# Shaping a minibinder against a nuclear transport factor 2 family protein

A tryptophan in a loop, followed by a phenylalanine and a proline, is the most distinctive residue of this site on a nuclear transport factor 2 family protein from Gammaproteobacteria. The site also includes strands, a charged helix and a leucine-rich C-terminal stretch.

Target sequence: MKRPQPGPSVIFRSLLLAAAATLAACGQTLTVEQQVIATIRQMEEKIENGERRPFMEYISEDFTGQDGRMTRDEVRALVVMQLNRHHRLHAQLFPIFVTETGEGRAEARFRALITGGPGWFPERGQVYDFETSWRDEGGDWLLEAASWDPVPLDEALDAL

The binder has 63 residues and forms three helices.

Starting sequence: MEKEEILKSFKRAKKEFQKAIKEGAPEEKILYYLRLTILAYNAYAYGNKSALKKLKRFLEENQ

The predicted pose of the binder on its target:
Amino acid sequence: MKRPQPGPSVIFRSLLLAAAATLAACGQTLTVEQQVIATIRQMEEKIENGERRPFMEYISEDFTGQDGRMTRDEVRALVVMQLNRHHRLHAQLFPIFVTETGEGRAEARFRALITGGPGWFPERGQVYDFETSWRDEGGDWLLEAASWDPVPLDEALDAL
Amino acid sequence: MEKEEILKSFKRAKKEFQKAIKEGAPEEKILYYLRLTILAYNAYAYGNKSALKKLKRFLEENQ
């Protein structure tokens, strides 16, 4: 009576998994940078469409803003106030620079022109420097921290 | 005639922005050229359909 042995089927299994991985890779996989940029652009779209709840869903329950001076609920209140004041907000994003800071963690730095008012031609706007921290939770990137500082308009394009 | 034309548009928009700042133009004019410069740069630097679409939409809505 012979003992069963692991045969060449284990080898074929491994080769098939490698081939399957290659075939799956044909449907391009986004980098961390691409994923974080896409997330930030989705948030831009939500806020510009006045979709407050979907916008807030990108923000972690543990979020801290302005070095701990603002909570998630205070960001919600700010968004509500701005949308009530301006009907619409527009966020023109400058180039977004992403640094992966650990497994499932990233920082993104960018400027944004924030404007309010009817249509696409705001009477007033403010440029901010954003520094943001992100965590991947099950394939969804959530904003865990953000700080923003005003930038004078005459300095807004210095880096471009 | 895509990338070179976009780059020229970026350079022109940035120049108009700087001129508007220097002349003390109304903030609306400054913001117009600021947005145009950012949109043109993003279309040039990223070269994707989304960035180009945003630039084209801005230009169409503003003449």

All structures and outcomes here are computed, with effects on binding inferred from modelled complexes rather than measured. Each trial applies one or two swaps to the incumbent, the best design so far.

## The central helix and the binder's C-terminal end

Trial 1. Binder Thr37, in the central helix (helix 2), rests against target Leu157. What does T37W do?

Prediction: Binding is expected to stay about the same, so the starting design remains the incumbent. The tryptophan reaches target Pro95, Leu157 and Leu160, but the pose shifts and binder Phe10 and Tyr41 leave Leu160. The gains and losses may cancel.

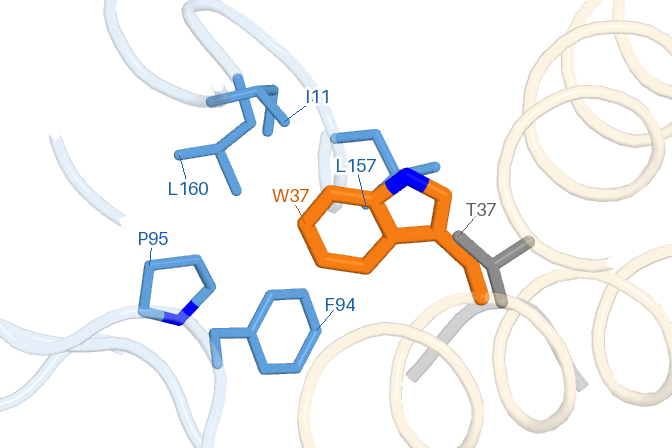
T37W near target Pro95, Leu157 and Leu160, with the old binder overlaid on the new pose, the old side chain gray, the new one orange and target residues blue. Here and below, any dashes link polar atoms that lie close in one sampled model; the discussion ignores those that don't recur across predictions.

Trial 2. Binder Glu61, in helix 3, has no steady contact with the target. How does the shorter acid of E61D fare?

Prediction: The variant is predicted to bind about as well and is not kept. The aspartate only grazes target Trp120, probably too lightly to matter.

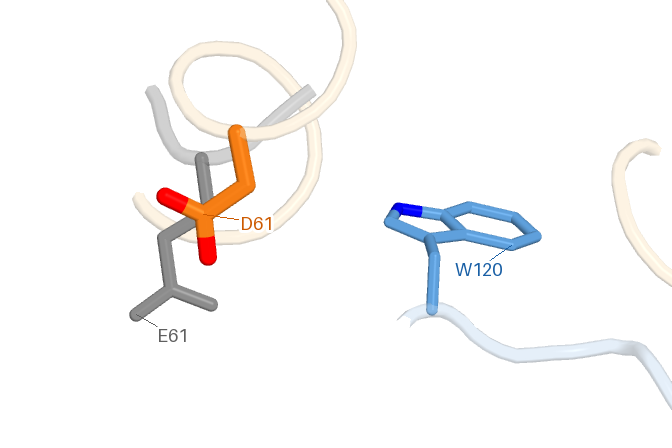
E61D beside target Trp120.

Trial 3. Binder Arg35, in helix 2, lies against Gln92 on a target strand. What follows from R35M?

Prediction: This design is predicted to bind better and becomes the incumbent. Met35 meets target Pro122, as does binder Leu31. Binder Ile30 gains target Leu153, and binder Lys54 moves its salt bridge from target Glu44 to Glu48. A flexible, uncharged side chain plausibly suits the nonpolar loop better than arginine does.

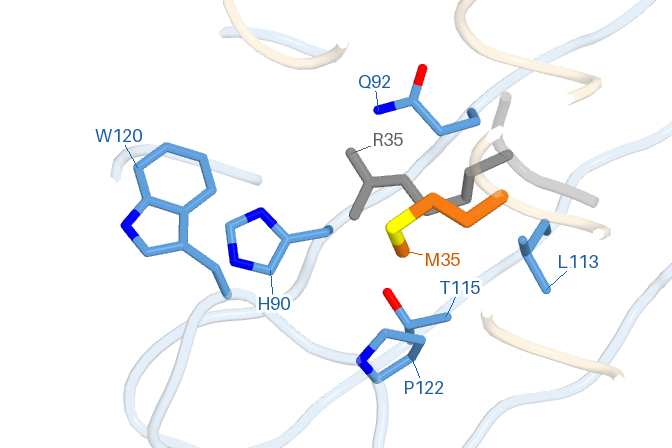
R35M among target His90, Gln92, Leu113, Trp120 and Pro122.

Trial 4. Binder Leu34, in helix 2, sits among target Leu113, Ala156 and Leu157. What happens with L34F?

Prediction: The design is predicted to bind far worse, and leucine stays. The ring keeps those partners and adds target Phe94, Val127 and Leu153. However, binder Glu27 and Ile30 lose Leu153, and binder Tyr46 loses its hydrogen bond to the target Ile96 backbone. The extra bulk may push the helix out of its seat.

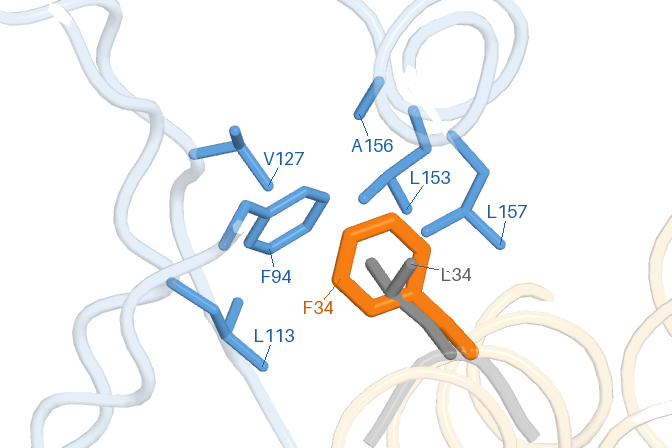
L34F surrounded by target Phe94, Leu113, Val127, Leu153, Ala156 and Leu157.

Trial 5. In the present incumbent, binder Glu61 brushes target Trp120 and Phe121. What does E61D do in this setting?

Prediction: Modelled binding is essentially unchanged, and the incumbent stands. The aspartate makes no steady contact, suggesting that those light touches contribute little.

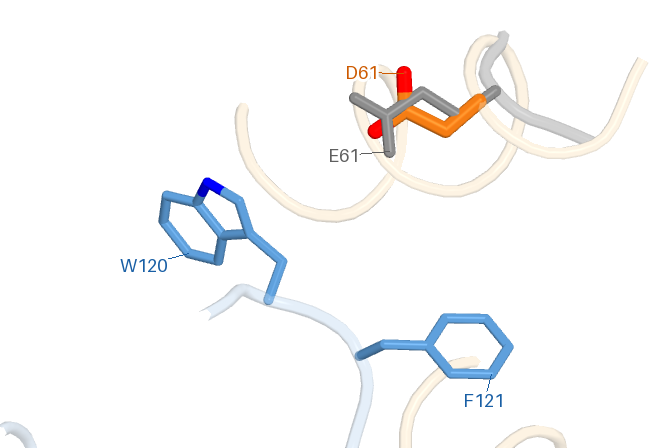
E61D with target Trp120 and Phe121.

## Along the target's strands and neighbouring loops

Trial 6. Binder Phe17, in helix 1, contacts target Leu157, while binder Tyr41, in helix 2, covers target Phe94, Pro95 and Leu160. How do F17N and Y41I fare together?

Prediction: The pair is predicted to bind worse and is dropped. Asn17 still touches target Leu157, but Ile41 only skims target Leu160. Losing aromatic surface over this nonpolar patch is a likely cost, though either swap could be responsible.

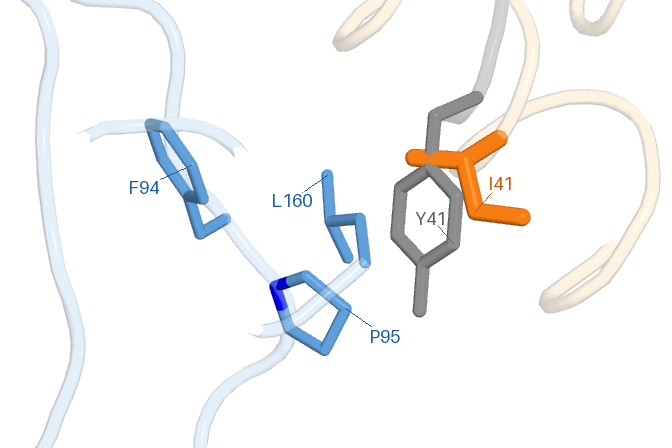
Y41I facing target Phe94, Pro95 and Leu160.

Trial 7. In helix 2, binder Leu31 touches target Pro122, Arg124, Gly125 and Leu153, and binder Asn42 hydrogen-bonds to the target Leu93 backbone. What comes of L31D with N42F?

Prediction: This variant is predicted to bind far worse, so the incumbent stays. It cannot be placed reliably on the target, leaving no contacts to interpret. Burying a charge at position 31 could be costly, as could losing the side-chain hydrogen bond at 42.

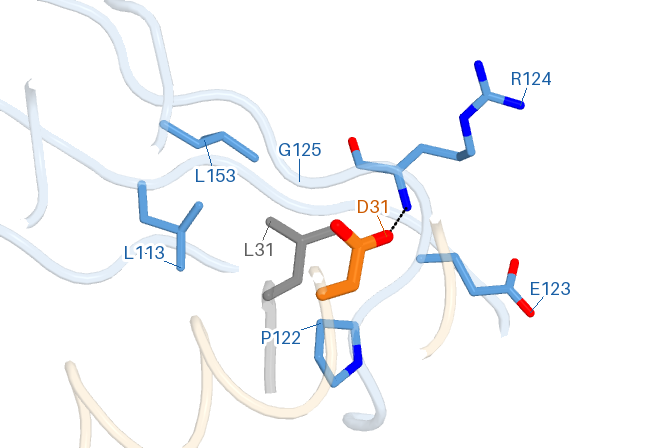
L31D with target Leu113, Pro122, Arg124, Gly125 and Leu153.

Trial 8. Binder Leu39, in helix 2, leans on target Gln92. What is the effect of L39M?

Prediction: Computed binding holds level, and the swap is not adopted. Methionine keeps target Gln92 and adds Trp120, while binder Phe58 loses target Phe121, possibly an even trade.

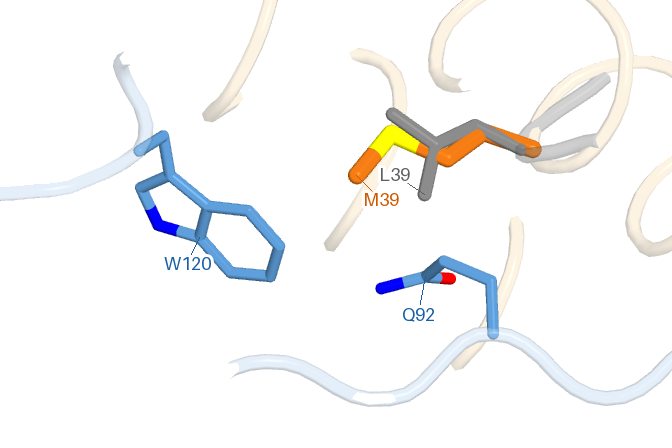
L39M near target Gln92 and Trp120.

Trial 9. Binder Phe10, in helix 1, touches target Leu160, and binder Asn42 bonds to the target Leu93 backbone. What do F10I and N42W do?

Prediction: The resulting design is predicted to bind far worse and is set aside. Ile10 has no steady contact. Trp42 keeps the backbone bond and lies against target Arg41, Leu93 and Phe94, but binder Tyr46 loses its bond to target Ile96. Crowding at 42, the missing ring at 10, or both may be to blame.

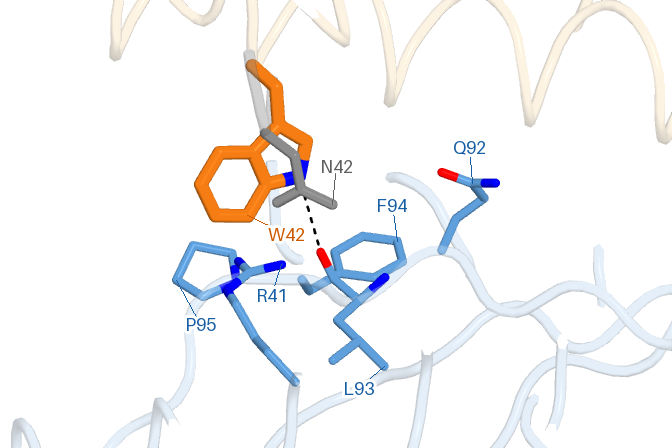
N42W alongside target Arg41, Leu93 and Phe94.

Trial 10. Binder Arg57, in helix 3, lies against target Trp120. How does R57Q compare?

Prediction: It is predicted to bind much the same, and arginine is retained. Glutamine has no lasting contact with the target, so this touch on the tryptophan appears dispensable.

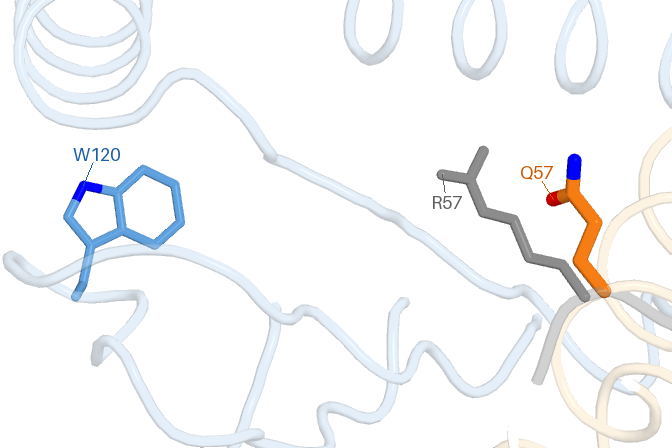
R57Q next to target Trp120.

## Around the target's C-terminal leucines

Trial 11. Binder Leu34 contacts target Leu113, Ala156 and Leu157. What does L34W bring?

Prediction: With tryptophan, the design is predicted to bind far worse, and the swap is discarded. No dependable bound arrangement emerges. Together with L34F, this suggests that the space accommodates leucine but is too tight for an aromatic ring.

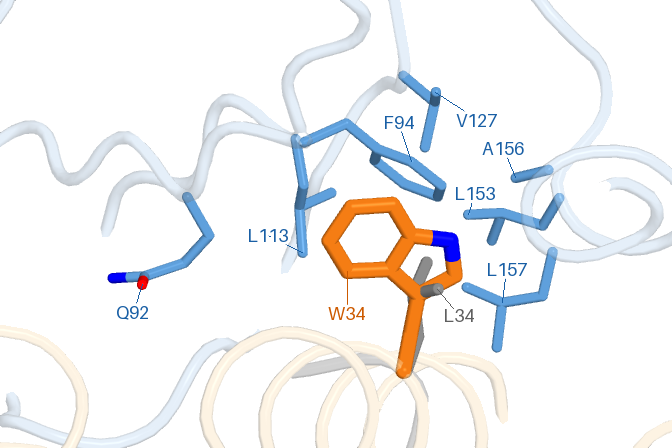
L34W amid target Phe94, Leu113, Val127, Ala156 and Leu157.

Trial 12. Binder Tyr41 meets target Phe94, Pro95 and Leu160. What happens when Y41F removes its hydroxyl?

Prediction: The variant is predicted to bind better and takes over as incumbent, carrying R35M with it. Phe41 keeps target Pro95 and Leu160. Binder Glu28 gains target Glu123 and binder Met35 gains target Gln92, although binder Tyr46 loses its backbone bond. This nonpolar patch seems to prefer a ring without a polar tip, a reading consistent with the trial containing Y41I.

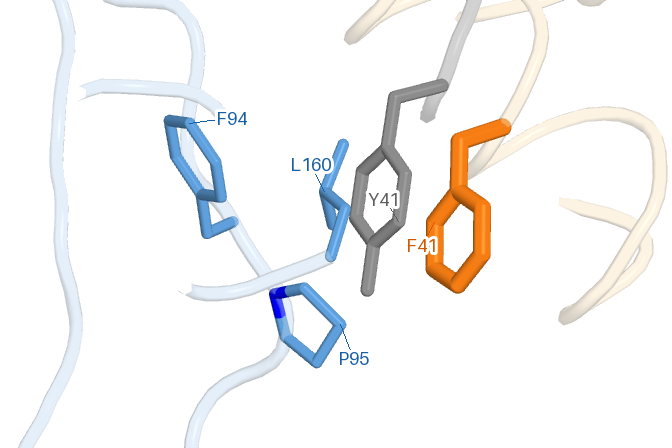
Y41F opposite target Phe94, Pro95 and Leu160.

Trial 13. Binder Leu31 contacts target Pro122, Arg124, Gly125 and Leu153, while binder Tyr46, further along helix 2, touches target Pro95. What results from L31S with Y46L?

Prediction: The combination is predicted to bind worse and is not carried forward. Leu46 keeps target Pro95, Ser31 hydrogen-bonds to the target Gly125 backbone, and binder Glu27 gains a salt bridge to target Arg124. These polar gains may not repay the lost leucine packing, though Y46L could also contribute.

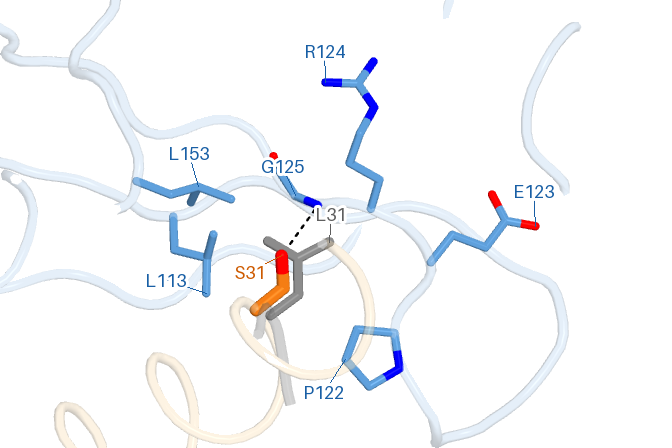
L31S near target Pro122, Arg124, Gly125 and Leu153.

## The binder's periphery and the target's tryptophan loop

Trial 14. Neither binder Ser9, in helix 1, nor binder Ala45, in helix 2, steadily touches the target. What do S9T and A45V change?

Prediction: This design is predicted to bind better, and both swaps enter the incumbent. Neither new residue makes steady target contact. Elsewhere, binder Met35 gains target His90 and Trp120, binder Glu28 replaces binder Tyr32 against target Phe121, and binder Tyr46 leaves target Pro95. The helices may settle differently, but the contacts do not reveal why, or which swap matters.

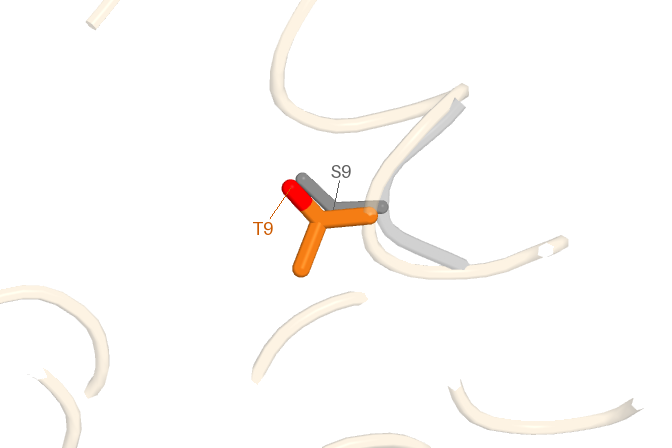
S9T, with no target residue near enough to be drawn.

Trial 15. Binder Phe17 rests on target Leu157, and binder Leu31 on target Pro122, Arg124, Gly125 and Leu153. How do F17Y and L31Q turn out?

Prediction: The pair is predicted to bind far worse, leaving the incumbent in place. Tyr17 keeps target Leu157 and hydrogen-bonds to the backbone of target Leu153 and Ala156. Gln31 bonds to the target Gly125 backbone but loses Pro122. Stripping water from either polar group may cost more than its new bonding returns.

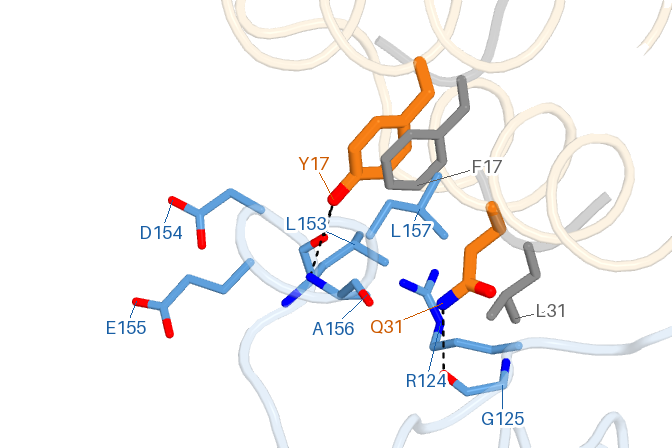
L31Q and F17Y with target Arg124, Gly125, Leu153, Ala156 and Leu157.

Trial 16. Binder Glu28, in helix 2, touches target Phe121, and binder Leu31 again meets target Pro122, Arg124, Gly125 and Leu153. What follows from E28K with L31I?

Prediction: This variant is predicted to bind worse and is not kept. Lys28 only grazes target Pro122 and Glu123, Ile31 loses target Arg124, and binder Met35 loses target His90 and Trp120. The charge reversal or isoleucine's different branching may disturb the fit against the loop.

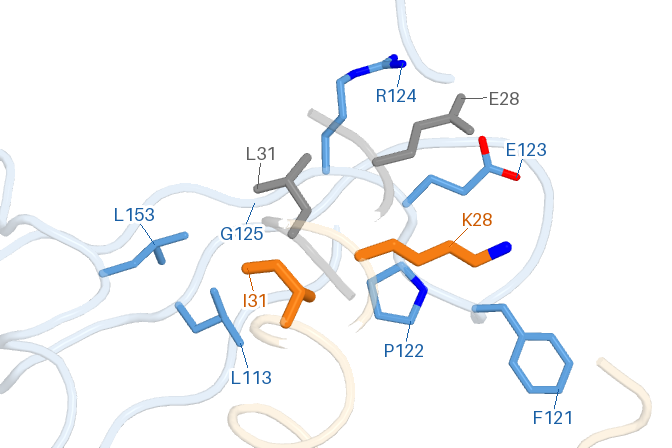
L31I and E28K beside target Phe121, Pro122, Glu123, Arg124 and Leu153.

## The whole interface

The best design is the incumbent from trial 14, which combines S9T, R35M, Y41F and A45V. It is predicted to bind far better than the starting design, and its interface is modelled with confidence.

Final sequence: MEKEEILKTFKRAKKEFQKAIKEGAPEEKILYYLMLTILAFNAYVYGNKSALKKLKRFLEENQ

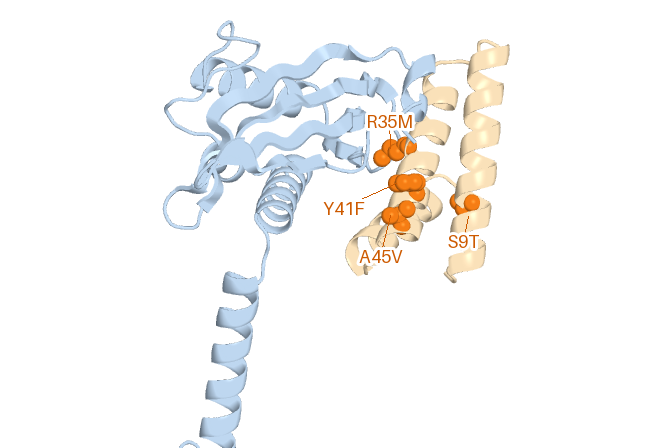
The whole final complex, with the target pale blue, the binder pale orange and the side chains that differ from the start as orange spheres.

The predictions favor a closely fitted, largely nonpolar face on binder helix 2. Leucine at 31 spans target Pro122 and Leu153, and leucine at 34 fits among target Leu113, Ala156 and Leu157. Methionine at 35 links the target's strands to its tryptophan loop, while phenylalanine at 41 covers target Pro95 and Leu160.

They also favor keeping binder Phe17 against target Leu157 and binder Asn42 on the target Leu93 backbone, with binder Thr9 and Val45 outside the contact surface. These preferences, like the one at 31, rest on paired swaps. Binder positions 37, 39, 57 and 61 tolerate the alternatives tried without predicted gain.

The models argue most directly against aromatic bulk at 34. More tentatively, they discourage large rings at 42 and polar side chains at 17 or 31, even when these add contacts or hydrogen bonds.